The starting design was a 92-residue minibinder that lay against a bacterial DsrE family protein, tRNA 2-thiouridine synthesizing protein D, mainly along the binder's third helix.

Target sequence: MERAVVIINEAPSSMRAWNGFRLSGALIGADTKAEVFLLNDGAFCALKGQTTPDEISGQNTGAKIKELLGLGARIRLCTQCAQTRGITEGMVVEGVEWVSMVDLAKSIRESNKVVSF

Starting binder sequence: SYKRELRRLLREFLRAREKGLKTPGGKRVAQRVIDFLIQPLGEGVLSKEASRKAKRIAYLLSEIITVPAMSPEEVDAFAQEAKDLMEEILAL

Computed backbone of the complex, before any changes:
Amino acid sequence: MERAVVIINEAPSSMRAWNGFRLSGALIGADTKAEVFLLNDGAFCALKGQTTPDEISGQNTGAKIKELLGLGARIRLCTQCAQTRGITEGMVVEGVEWVSMVDLAKSIRESNKVVSF
Amino acid sequence: SYKRELRRLLREFLRAREKGLKTPGGKRVAQRVIDFLIQPLGEGVLSKEASRKAKRIAYLLSEIITVPAMSPEEVDAFAQEAKDLMEEILAL
Repeated sequence: MERAVVIINEAPSSMRAWNGFRLSGALIGADTKAEVFLLNDGAFCALKGQTTPDEISGQNTGAKIKELLGLGARIRLCTQCAQTRGITEGMVVEGVEWVSMVDLAKSIRESNKVVSF
Repeated sequence: SYKRELRRLLREFLRAREKGLKTPGGKRVAQRVIDFLIQPLGEGVLSKEASRKAKRIAYLLSEIITVPAMSPEEVDAFAQEAKDLMEEILAL
């Protein structure tokens, strides 16, 4: 089965981050396993309790992460990136995995495709 | 049962499609379908084939709910594929 790594560097306010999550959904919908890595400001995408105005509610990355987790995606948060941003485990959507750069390297070596947003 | 609830949701979905899936009511129905499809299930509740279809449906409906610039033609194409896939699951 094909596996893809999707790296997301940008904050929840960025359409690039949002499109990274959308691509992950499209991959899963096309029978491809998706591993999403949240690096740098992408760490903020994992925060639970996000509320967005109704007009832009489709860009709630926390809700999108929950959806992707329910579809079998792995959502993997760089521990150092989160810690340097003051993000603690209780602040993050349940089911998100706390990982290291070593874990990303392993996933890249074991995947068929890598894309970065 | 899983199929009984999915059959009920399909009927709701078809009614919502007639009224407009991009309306708030249409989006709520589509979200209910997504929520049903992503719920945790026990091992063996769905075949691999049914599971693949469910994931595809969830993707299609999530795009309808969240992508503001979808044309009516794109919405209709996604809705039609979602309908067909729900019917395929029910037929398994």

All structures and binding outcomes described here were computed by a predictive model, and none was measured.

At one end of that helix, the binder's R52 rested against D31 in a target loop. Next, the binder's K55 lay against the target's I28 and L71, R56 against G29, A58 against L71, and Y59 over G25 and A26, all in helical parts of the target. Farther along, the binder's S62 hydrogen-bonded to the target's K64 and E67, E63 formed a salt bridge with R22, and T66 met W18 and the loop residue G58. From helix 2, the binder's I38 reached the target's G70 and L71.

Each trial edited the binder and compared the result with the best design so far, called the reference.

Trial 1 made the edits K55→L/R56→H/S62→N in helix 3. The resulting binder was predicted to bind the target far less avidly than the reference. The original side chains had touched the target's I28, L71 and G29 and hydrogen-bonded to its K64 and E67. The variant could not be placed reliably, so there were no new contacts to read. Losing two long, positive side chains might have mattered, as might enlarging the serine, but the effects could not be separated. The edits were discarded.

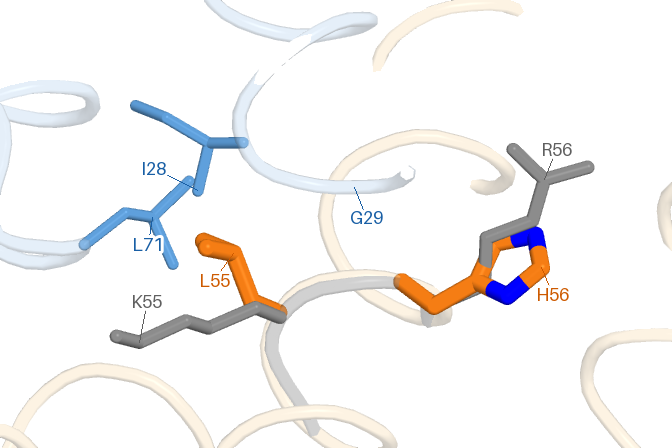
The K55→L/R56→H edits, laid onto the earlier design's pose near the target's I28, G29 and L71, with old side chains in gray, new ones in orange and target residues in blue. Here and below, any dashes link polar atoms that lie close in one sampled model; the text counts only contacts that most of the models share.

Trial 2 tried K55→Y/S62→L. In the model, this pair appeared to leave the binder much worse at binding the target. Again no dependable pose emerged. Leucine has no hydroxyl with which to repeat the serine's hydrogen bonds to the target's K64 and E67, and tyrosine put a rigid ring where a flexible lysine had met the target's I28 and L71. Either could have been costly, and the starting design remained the reference.

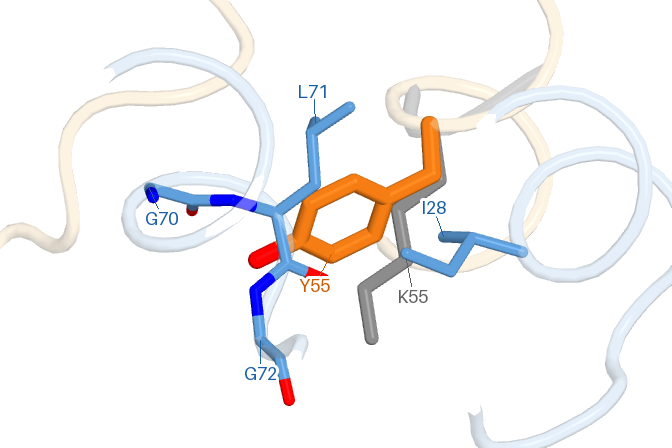
The K55→Y edit, laid onto the earlier design's pose, with the target's I28, G70, L71 and G72.

For trial 3, R52→K/V67→T, the predicted binding verdict was favorable. The binder's R52 had simply leaned on the target's D31, whereas K52 kept that contact and added a salt bridge. Both residues are positive, so the shorter lysine may have placed its charge better beside the aspartate. Binder position 67, in a loop, only grazed the target's R22 as either valine or threonine. The salt bridge was the more visible explanation, although neither edit was tested alone. Both were carried into the new reference.

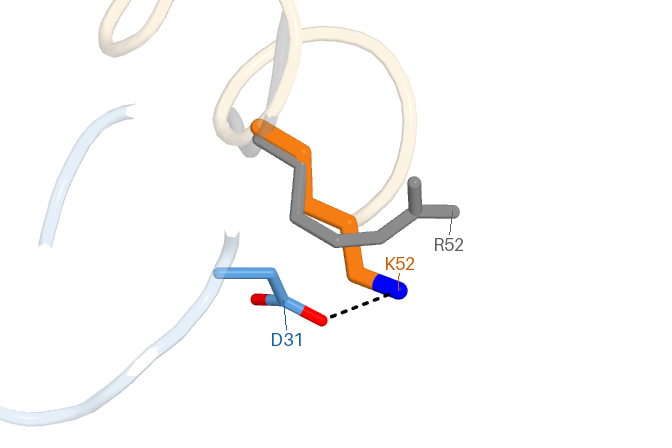
The R52→K edit beside the target's D31.

Trial 4 introduced I34→L/E43→A/L46→M, and this binder was expected to bind more avidly than the reference. In helix 2, the binder's I34 had only brushed the target's E67, while L34 settled against it. Leucine branches farther from the backbone than isoleucine, which generally suits a helix and may have helped it reach the glutamate's carbon chain. Binder positions 43, in helix 2, and 46, in a loop, had no lasting contact with the target before or after, though an indirect contribution remained possible. All three edits were kept.

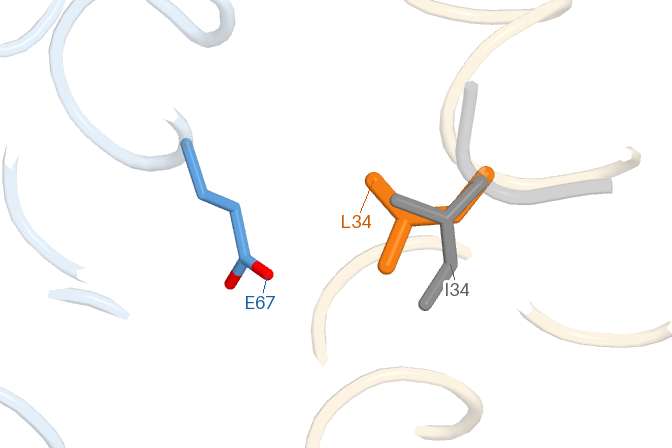
The I34→L edit beside the target's E67.

Trial 5 tested G20→N in a binder loop. In the model, it seemed to leave the binder no better or worse at binding. Neither residue engaged the target consistently, and asparagine can adopt some of the unusual backbone angles that glycine allows in loops, which may explain the tolerance. The reference kept its glycine.

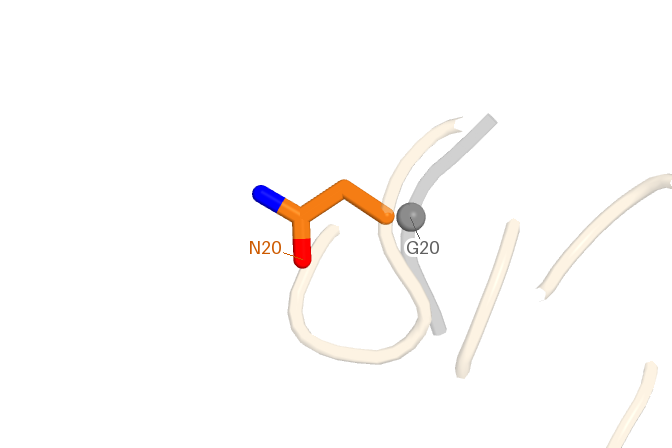
The G20→N edit, with no target residue close enough to be drawn.

Looking at trial 6, Y59→M/T66→Y, the computed verdict on binding was strongly unfavorable. The binder's Y59 had covered the target's G25 and A26, but M59 reached only A26. Glycine and alanine leave a shallow patch on a helix, which a flat ring plausibly covers better than a slender chain. The binder's T66, which in this reference touched the target's W18, became a tyrosine touching both W18 and the target's G58. Neither helix 3 edit was retained.

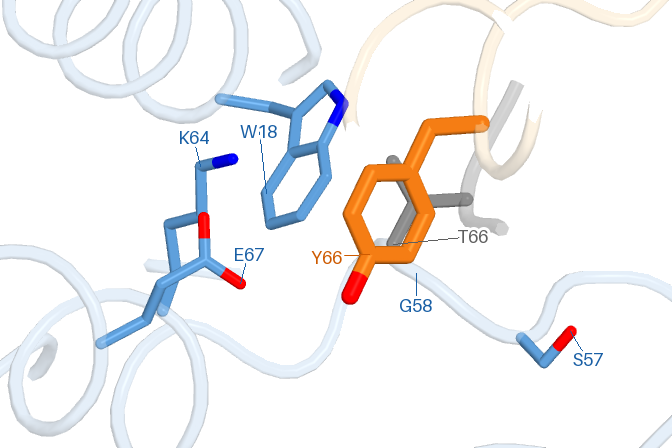
The T66→Y edit with the target's W18, S57, G58, K64 and E67.

Trial 7 made T66→Y alone, giving a binder predicted to bind less avidly than the reference. As before, the tyrosine kept the contact with the target's W18 and added the target's G58. The contacts did not explain the loss, though the ring may have been too bulky for the site. Because the drop was milder than in trial 6, Y59→M had probably added a cost of its own there. The threonine stayed.

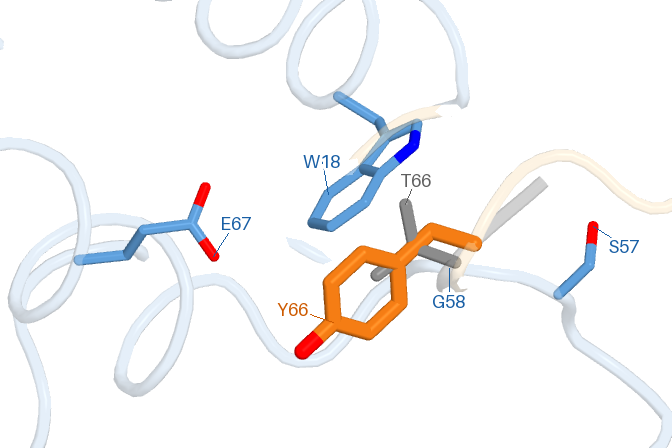
The T66→Y edit with the target's W18, S57, G58 and E67.

In trial 8, L34→P/L41→V in helix 2 appeared to make the modelled binder far worse at binding. P34 lost the leucine's hold on the target's E67, which the binder's I38 now contacted. Binder position 41 exchanged a faint touch on the target's L71 for one on G70. Proline lacks the backbone hydrogen needed for regular helical bonding, so a distorted helix was a reasonable suspicion, but the valine's share was unknown. Both edits were dropped.

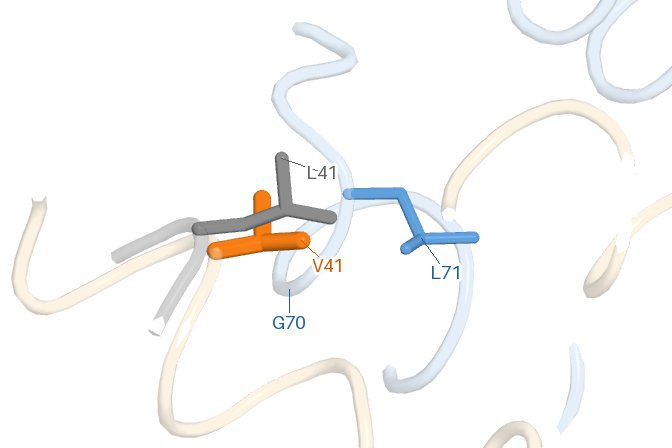
The L41→V edit near the target's G70 and L71.

Trial 9 brought E63→N, and the predicted verdict was heavily unfavorable. The binder's E63, in helix 3, had formed a salt bridge with the target's R22. Asparagine is shorter and uncharged, and with it the model found no trustworthy arrangement of the complex. Since this was the only edit, it suggested that the glutamate anchored the interface. The reference was unchanged.

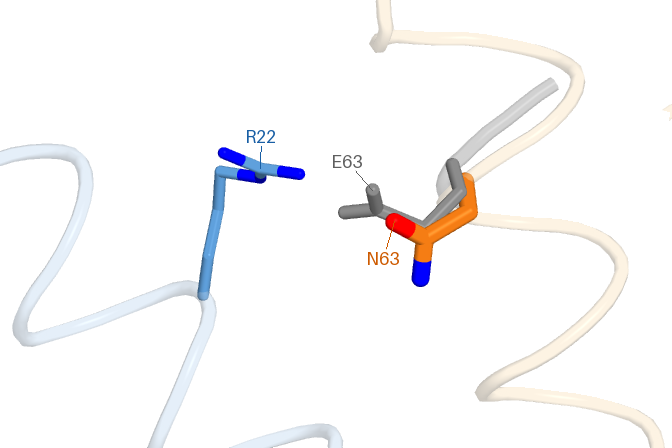
The E63→N edit near the target's R22.

With the L34→R/E63→D edits of trial 10, the binder was expected to bind much less avidly than the reference. R34 kept the contact with the target's E67 and added a salt bridge to it, and D63 still paired with the target's R22. However, the binder's S62 lost its hydrogen bond to the target's K64. Aspartate is one carbon shorter than glutamate, so reaching R22 may have shifted helix 3, or the new arginine may have disturbed the neighborhood of E67. An extra salt bridge was evidently no guarantee of a better prediction, and the pair was set aside.

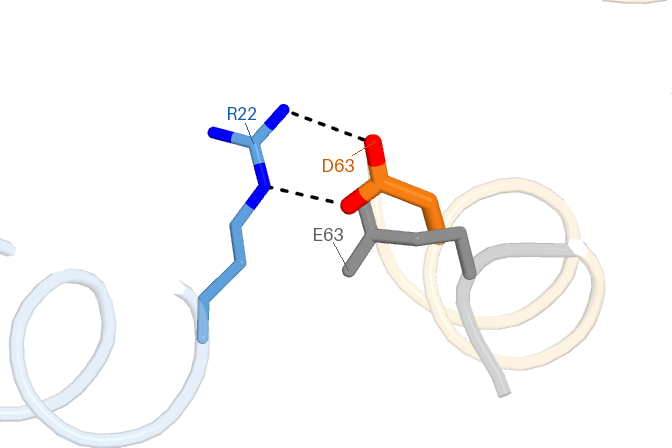
The E63→D edit beside the target's R22.

Trial 11 combined K52→H/E63→Y, which in the model seemed to leave the binder far poorer at binding. The original residues had made salt bridges to the target's D31 and R22, respectively, and the variant's position on the target was too uncertain to interpret. Histidine is mostly uncharged at neutral pH and tyrosine is no acidic substitute for glutamate, so both charge pairings were probably forfeited. Neither edit was adopted.

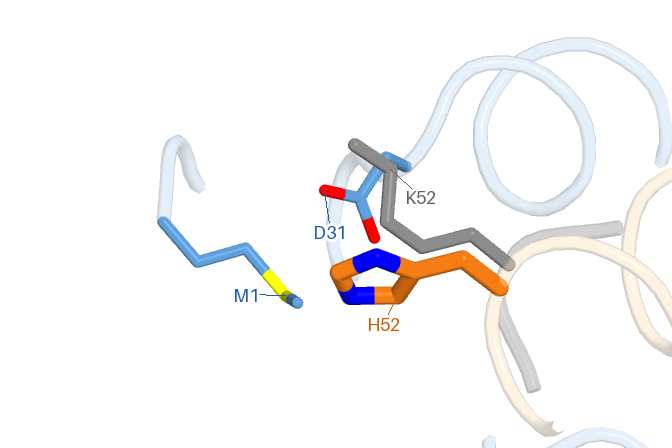
The K52→H edit with the target's M1 and D31.

For R56→M/E63→P in trial 12, the computed binding verdict was sharply unfavorable. The binder's R56 had only skimmed the target's G29 in this reference, while E63 had held the target's R22. No reliable pose was obtained. Proline removed the acidic group and may also have bent helix 3. Given trial 9, losing the glutamate could have been enough, so little was learned about the methionine. The reference stood.

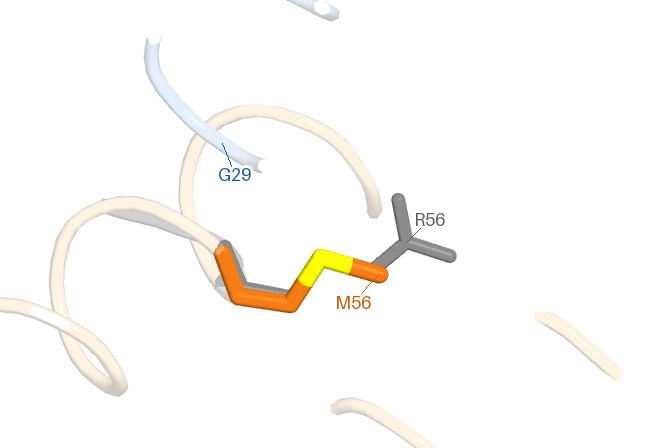
The R56→M edit, laid onto the earlier design's pose, near the target's G29.

Trial 13 made K55→R/P68→G, and the binder was predicted to bind about as avidly as the reference. R55 preserved the lysine's contact with the target's I28 and added a salt bridge to the target's D31. That aspartate already had the binder's K52 as a partner, which may have limited the benefit. Binder position 68, in a loop, made no persistent target contact as either residue. The edits were not carried forward.

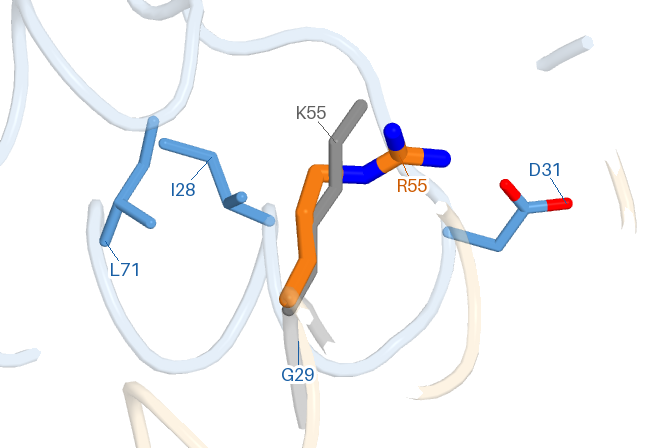
The K55→R edit with the target's I28, G29, D31 and L71.

In trial 14, A58→G in helix 3 appeared to leave the modelled binder better at binding the target. The alanine had pressed against the target's L71, whereas the glycine only just reached it. Less contact did not itself explain the gain, and glycine usually makes a helix less stable. One possibility was that removing the methyl group relieved crowding and let the helix seat more comfortably. This variant became the reference.

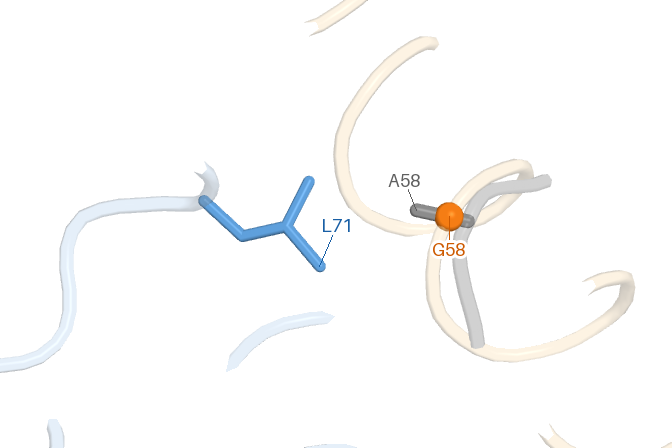
The A58→G edit beside the target's L71.

Turning to trial 15, K55→F, the predicted verdict was strongly unfavorable. The lysine had lain against the target's I28, and the phenylalanine touched both I28 and L71. Despite those hydrophobic neighbors, the site seemed to prefer a flexible, positive side chain, perhaps because the target's acidic D31 was nearby. That reading fitted the tolerated arginine in trial 13, as well as the poor showing of the variants carrying leucine or tyrosine here. The lysine was retained.

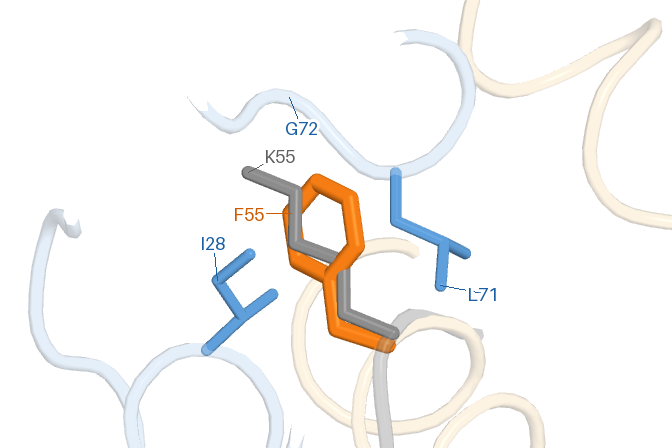
The K55→F edit with the target's I28, L71 and G72.

Trial 16 tested R15→E in helix 1. This binder was expected to bind roughly as avidly as the reference. Neither side chain made sustained contact with the target, which probably explained why even a charge reversal mattered so little. The edit was not kept.

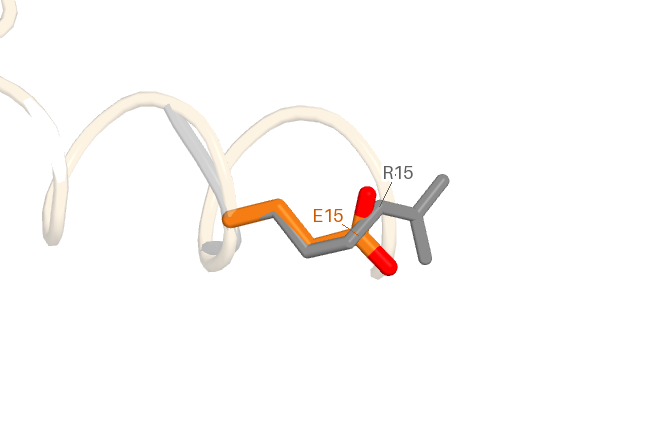
The R15→E edit, with no target residue near enough to be drawn.

The best design overall was the one from trial 14, carrying I34→L/E43→A/L46→M/R52→K/A58→G/V67→T. It was predicted to bind far better than the starting design, and its interface was modelled with confidence.

Final binder sequence: SYKRELRRLLREFLRAREKGLKTPGGKRVAQRVLDFLIQPLGAGVMSKEASKKAKRIGYLLSEIITTPAMSPEEVDAFAQEAKDLMEEILAL

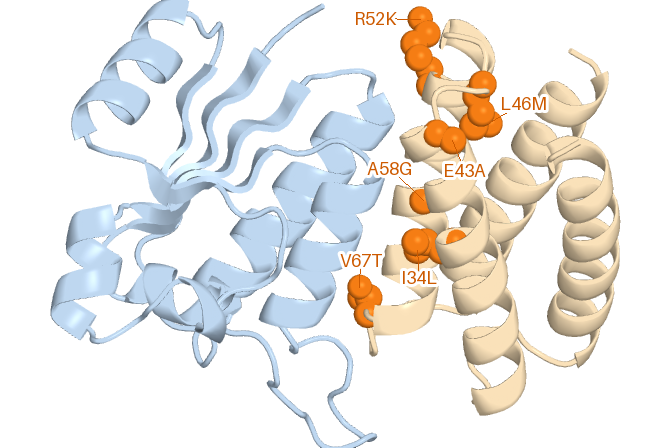
The whole final complex, with the target in pale blue, the binder in pale orange and the side chains that differ from the start as orange spheres.

Against this target, the predictions favored a binder whose third helix carried complementary charges at well-separated points: a glutamate at binder position 63 for the target's R22, and a lysine at 52 for the target's D31. Between them, they favored a long, positive side chain at 55 against the target's I28, glycine at 58 beside the target's L71, and tyrosine at 59 over the target's G25 and A26. Threonine was preferred to tyrosine at 66, next to the target's W18 and G58. The best design also kept S62, hydrogen-bonded to the target's K64 and E67, and R56 against the target's G29, while from helix 2 its L34 and I38 met the target's E67 and G70. Those four positions were never edited alone, so the evidence for them was weaker.

The predictions argued against giving up the glutamate at binder position 63 and against aromatic rings at 55 or 66. Less directly, they discouraged methionine at 59, larger residues at 62 and proline within the contacting helices. Edits at 15 and 20, away from the target, changed little, and an added contact or salt bridge was not by itself a sign of better predicted binding.